Redesigning a minibinder against a Bifidobacterium NUDIX hydrolase

Our target is a NUDIX hydrolase from Bifidobacterium: MIRRSSIIAINDGNRYLLYHDVNWDCDFFPNHTTAATEPENVRLLAEYLSNGFDIPQDDFTLTRIGSESHDKYSTEHHETRHYEYTLYKANIKRMPDAWKTDRFHVDSKDCVWMTTDRMLADPVIRERNSDVIGMVRDRL

We start from this 90-residue minibinder: NEEEIRISLYFEIMELFDKAAEYADPKYIATLMKIDQEFMNKYANMPEDKQLEFLRKFASIISRLVEAAKKGDNDGVEEAAKQLEDLIAQ

The site includes the target's N-terminus, with nonpolar M1 and I2 beside positively charged R3 and R4. It also takes in a strand and loop from H32 to A36, and a helix carrying E40, R43 and L44. The binder covers these with its first two helices.

Every structure and every verdict on binding here comes from computation, not measurement. Each variant is made from, and compared with, the best design so far, which we call the parent sequence.

We begin with F11W and L32Y, which together underperform in silico. In the parent sequence, binder F11 lies against target H32 through A35 and L44, while binder L32 touches target M1. The variant has no reliable pose, perhaps because the larger rings fit poorly.

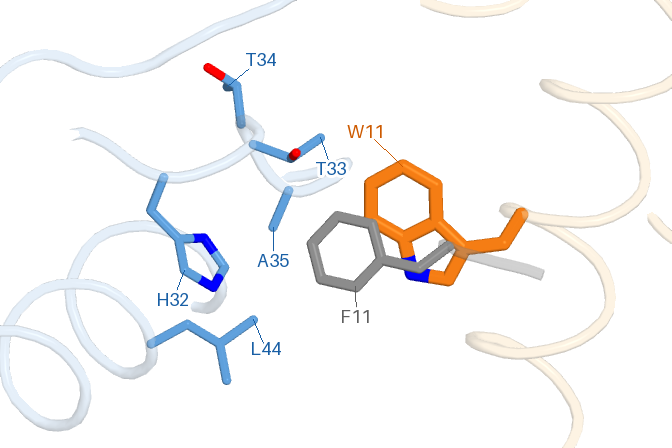
F11W beside target H32, T33, T34, A35 and L44, with the old side chain gray, the new one orange and target residues blue. Throughout, dashed lines are the polar contacts of just the one model drawn; the text counts only contacts that most of the models share.

E4D, in the first helix, is predicted to boost binding. The glutamate has no steady partner, whereas the aspartate forms a salt bridge with target R43. The charge is the same, so the shorter side chain probably positions it better. We carry D4 forward.

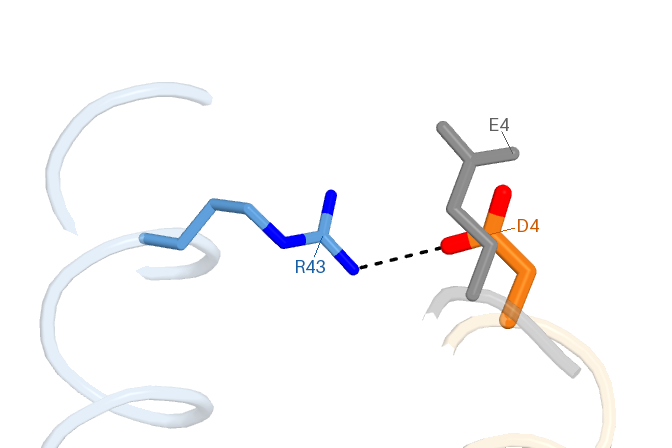
E4D with target R43.

P47T leaves predicted binding about the same. Neither proline nor threonine at this binder loop position makes lasting contact with the target, and we keep proline.

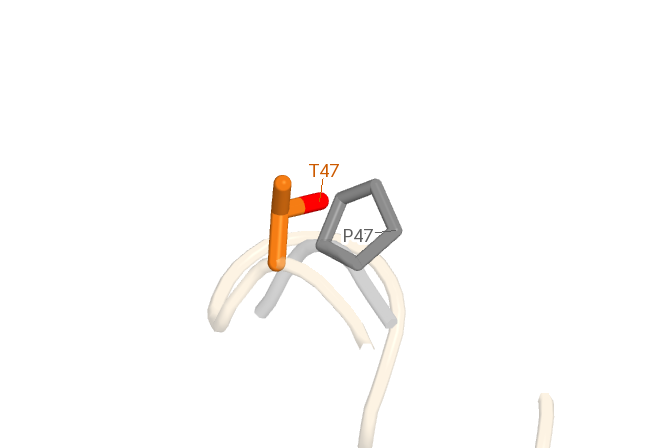
P47T, with no target residue near enough to draw.

E22D with M33N performs about like the parent sequence in silico. Binder D22 gains a hydrogen bond to target H77 and a salt bridge with R81. In the second helix, binder M33 rests on target M1, I2 and H82, but asparagine reaches only M1. Gain and loss may cancel, and neither substitution is kept.

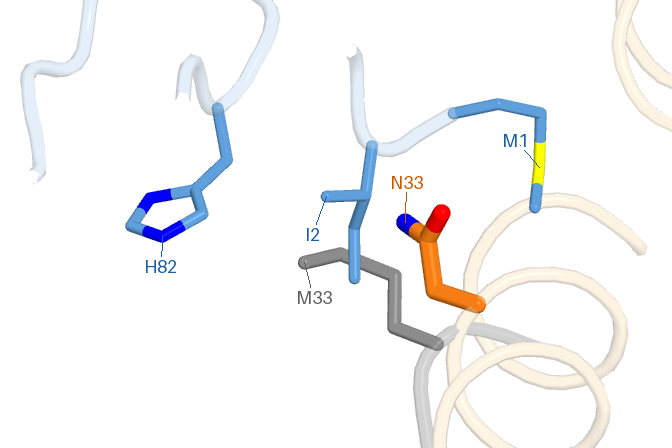
M33N with target M1, I2 and H82.

Next come E3M, Y10N and R64K, which sharply diminish predicted binding. The model cannot place this variant with confidence. Binder R64 has no steady contact to lose, E3 meets target E40 and R43, and Y10 covers target A35 and A36. Removing that aromatic cover is a plausible cause, though it is not isolated here.

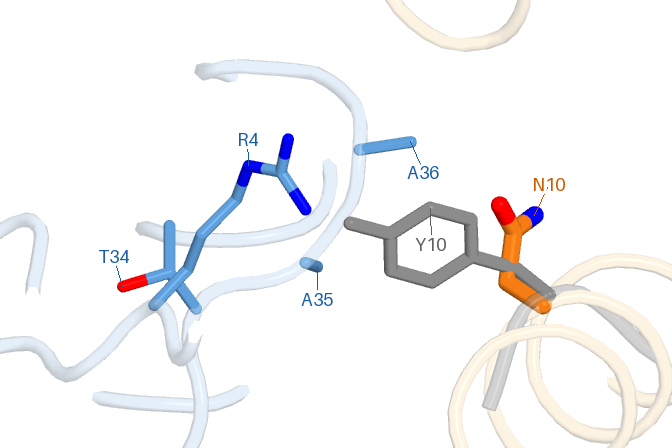
Y10N laid onto the parent pose, with target R4, T34, A35 and A36.

Pair E3M with D36E, and the variant outperforms in silico. Binder E3 forms a salt bridge with target R43 but sits near the like charge of E40. Methionine gives up the bridge, removes that repulsion and lies against target P39, E40 and R43. Binder residue 36 trades its salt bridge with target R4 for a hydrogen bond to the I2 backbone. Elsewhere, binder Y43 gains a hydrogen bond to target E40, and packing around target M1 and I2 rearranges. Both substitutions enter the parent sequence.

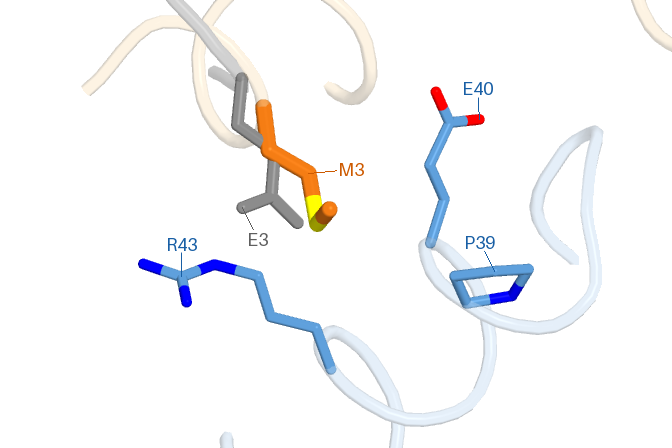
E3M with target P39, E40 and R43.

N1E with M14W underperforms by a wide margin in silico. Binder E1 gains a salt bridge with target R43, and W14 only grazes target I2 and R3. Meanwhile binder A21, E36 and M40 lose their packing on target M1, I2 and R4, respectively. The bulky tryptophan may be unsettling its neighbors.

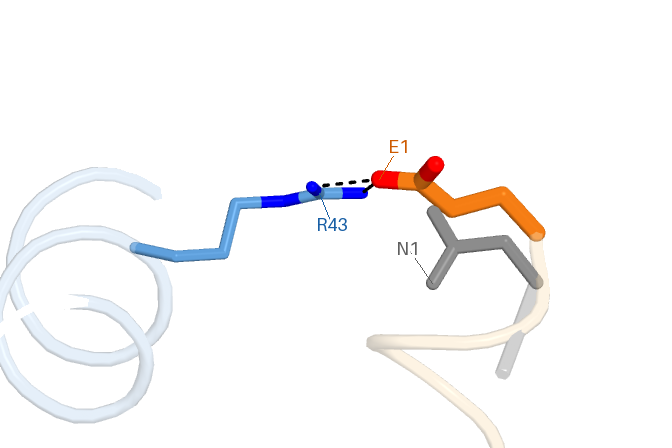
N1E with target R43.

D18E alone is predicted to diminish binding greatly. Binder D18, in the first helix, forms a salt bridge with target R3, and with glutamate no dependable pose emerges. Keeping the charge is not enough in this parent sequence, which seems unable to accommodate the extra length.

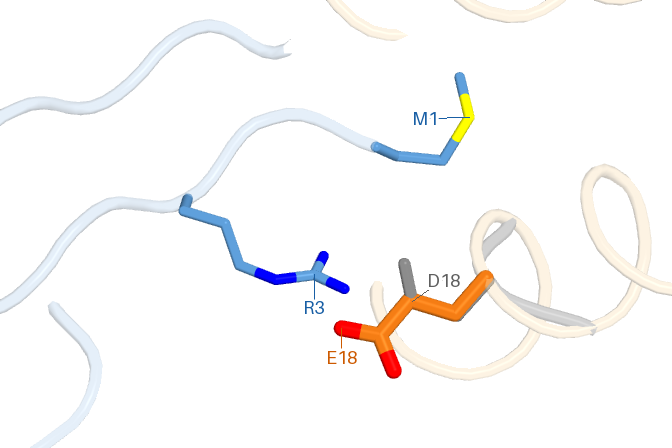
D18E laid onto the parent pose, with target M1 and R3.

With E36M, predicted binding diminishes steeply. Binder E36 sits against target M1 and I2 and hydrogen bonds to the I2 backbone. Methionine is similar in size but a poor hydrogen-bond partner, which may explain why the variant's placement becomes uncertain.

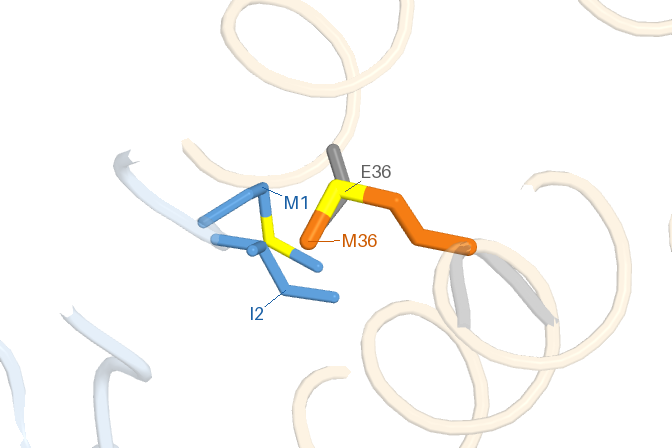
E36M laid onto the parent pose, with target M1 and I2.

L32Q and Q37L, both in the second helix, underperform badly in silico. In the parent sequence, binder L32 just brushes target M1 and Q37 rests on target I2. Exchanging their polar and nonpolar characters leaves no trustworthy pose, although such modest contacts hardly explain so large a loss.

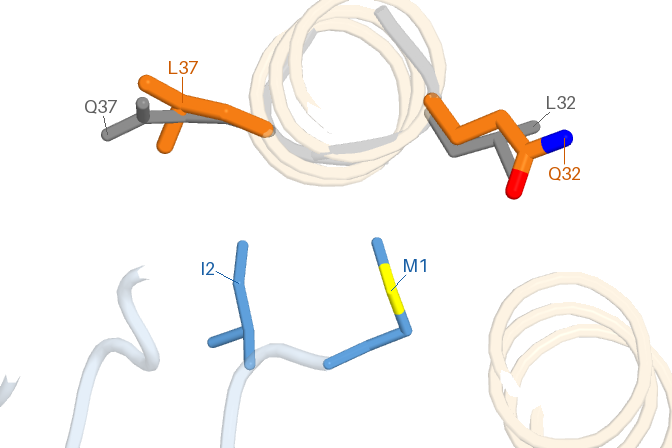
Q37L and L32Q laid onto the parent pose, with target M1 and I2.

M14H with D18Y strongly diminishes computed binding. Binder H14, like the methionine before it, finds no steady partner. Y18 meets target M1 and hydrogen bonds to the I2 backbone, but the salt bridge with R3 disappears and the pose shifts. New contacts need not make up for those they displace.

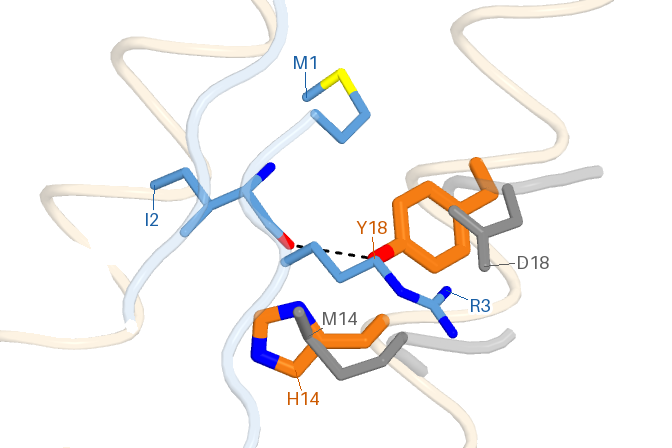
D18Y and M14H with target M1, I2 and R3.

Now take Y10F, D18V and Y43F, a combination that greatly underperforms in silico. Both binder tyrosines lose their hydroxyls, including the one on Y43 that can hydrogen bond to target E40, and valine cannot form the salt bridge with target R3. Any of these losses could underlie the lack of a convincing pose.

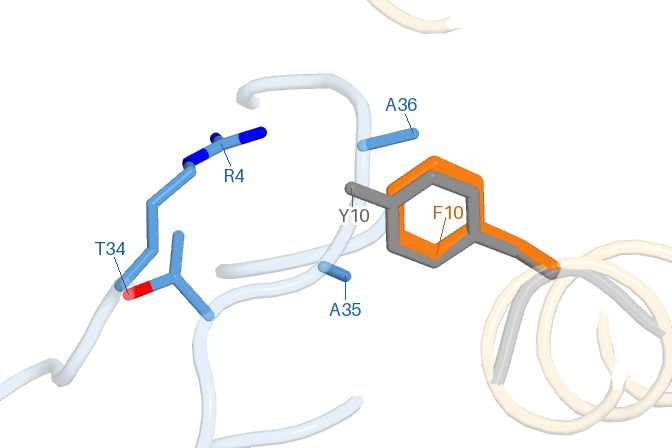
Y10F laid onto the parent pose, with target R4, T34, A35 and A36.

E36D, a return to the starting residue, outperforms the parent sequence in silico. Aspartate gives up its contacts with target I2 and recovers the salt bridge with R4. Binder F17 and L32 settle back onto target M1, and binder M33 replaces M40 against target I2. We keep D36. This design differs from the E4D variant only by E3M, so the methionine appears to account for the earlier gain of E3M with D36E.

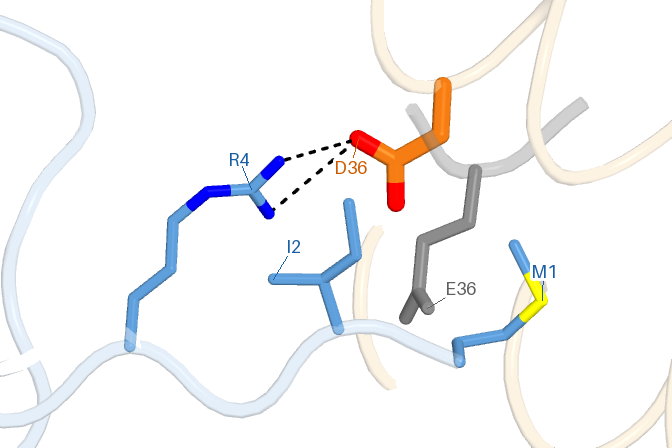
E36D with target M1, I2 and R4.

D18W with A21Q is expected to diminish binding substantially. Binder W18 still touches target R3, but without a complementary charge. Q21 adds a hydrogen bond to the backbone of target M1, while binder M33 loses target I2. The larger side chains may suit this end of the site poorly.

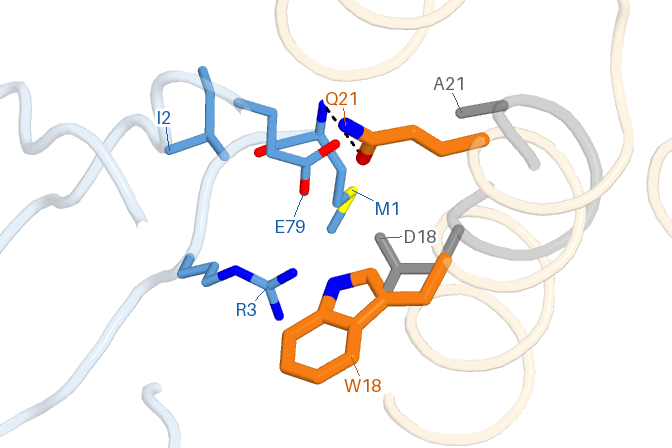
D18W and A21Q with target M1, I2, R3 and E79.

The variant carrying N1Q, D18Q and D36Y underperforms heavily in silico. Binder N1 only skims target R43, but the two aspartates pair with target R3 and R4. Removing both charges is a likely reason that no clear pose remains.

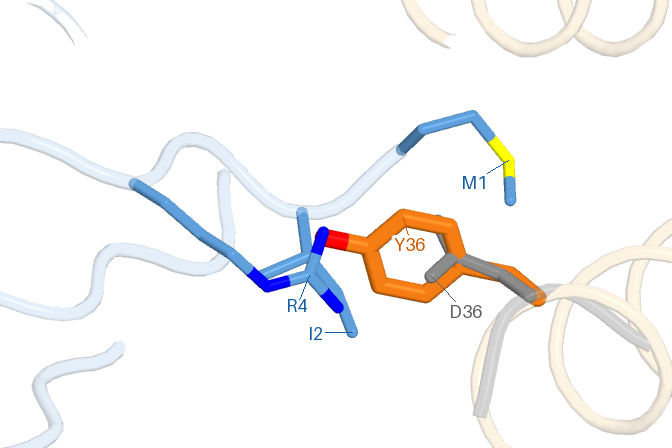
D36Y laid onto the parent pose, with target M1, I2 and R4.

M3E, F11Y and Q37Y together diminish modelled binding severely. The pose is unreliable, so we reason from the parent sequence. Binder position 3 again brings a negative charge near target E40, position 11 adds a hydroxyl to a ring packed against target L44 and T33 through A35, and position 37 adds bulk beside target I2. Each could contribute.

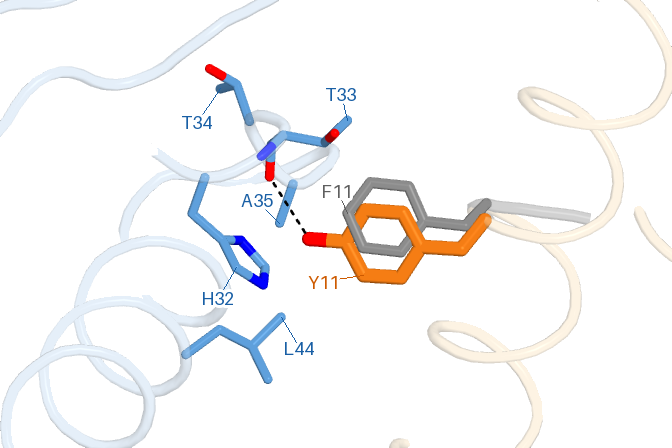
F11Y with target H32, T33, T34, A35 and L44.

For N1E, I7K and Y10V, the prediction is much diminished binding. Binder I7 lies against target E40, so lysine might seem a natural partner, yet no credible pose results. Losing the isoleucine's packing, or the tyrosine ring over target A35 and A36, may outweigh any attraction between charges.

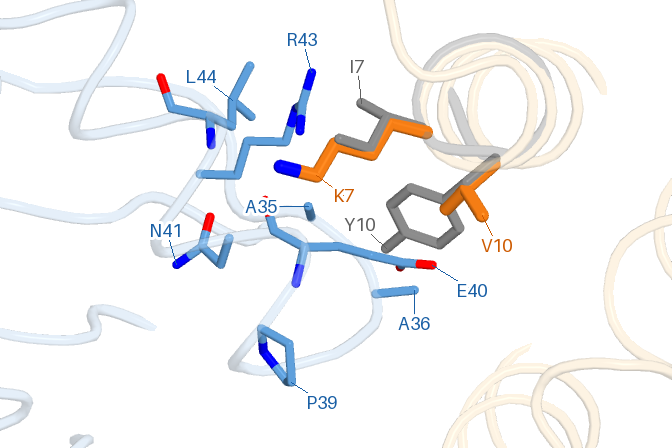
Y10V and I7K laid onto the parent pose, with target A35, A36, P39, E40, N41, R43 and L44.

D18E comes up again, and this time predicted binding is essentially unchanged. Glutamate loses the salt bridge with target R3 and leans on M1 instead, while binder M33 loses target H82. The only difference from the earlier test is aspartate in place of glutamate at binder position 36, so its bridge to target R4 may make the R3 bridge easier to spare. D18 stays.

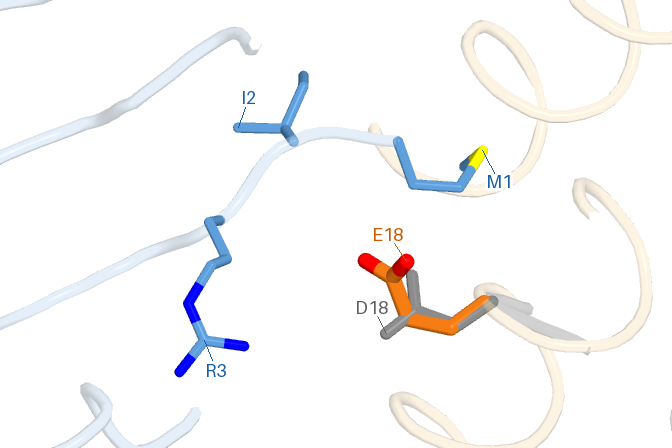
D18E with target M1, I2 and R3.

E22D, M33E and E53D together are predicted to boost binding. Binder positions 22 and 53 have no steady target contact before or after, and E33 retains target M1 while losing I2 and H82. The contacts do not explain this gain, and we cannot credit any one substitution. All three are kept.

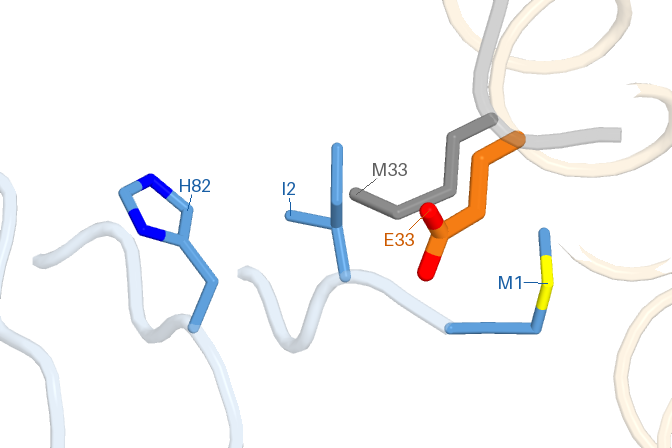
M33E with target M1, I2 and H82.

The best design therefore carries E3M, E4D, E22D, M33E and E53D. It far outperforms the starting design in silico, and its interface is predicted with confidence.

Here is its sequence: NEMDIRISLYFEIMELFDKAADYADPKYIATLEKIDQEFMNKYANMPEDKQLDFLRKFASIISRLVEAAKKGDNDGVEEAAKQLEDLIAQ

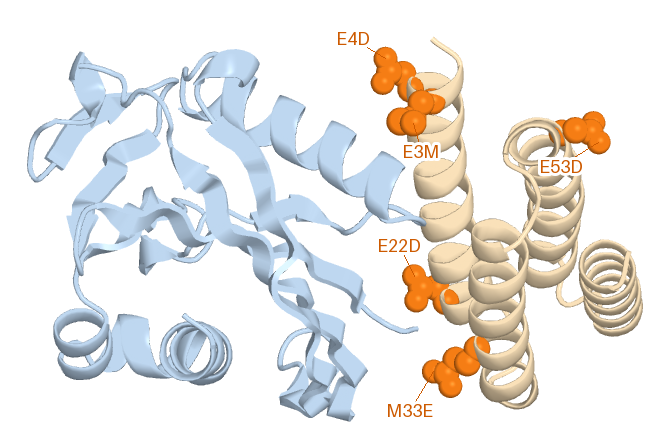
The final complex, with the target pale blue, the binder pale orange and side chains that differ from the start as orange spheres.

So what does this target want from a binder? Along the target's helix, the predictions favor an uncharged methionine at binder position 3 and a short acid at position 4 to pair with target R43. Target E40 takes a salt bridge from binder R6 and a hydrogen bond from binder Y43. In the middle, they favor keeping nonpolar I7 and aromatic Y10 and F11 over the target's H32 to A36 stretch and L44, although these binder residues, like Y43, are changed only alongside others.

At the target's N-terminus, the predictions favor aspartates at binder positions 18 and 36, facing target R3 and R4, with binder F17, A21, L32 and E33 around target M1 and Q37 against target I2. They argue against replacing those aspartates with uncharged residues or putting glutamate at position 3, and more tentatively against enlarging position 11 or placing a ring at 14. Even lengthening an acid calls for care: in these models, glutamate at 18 is tolerated with aspartate at 36, but glutamate at both is very costly.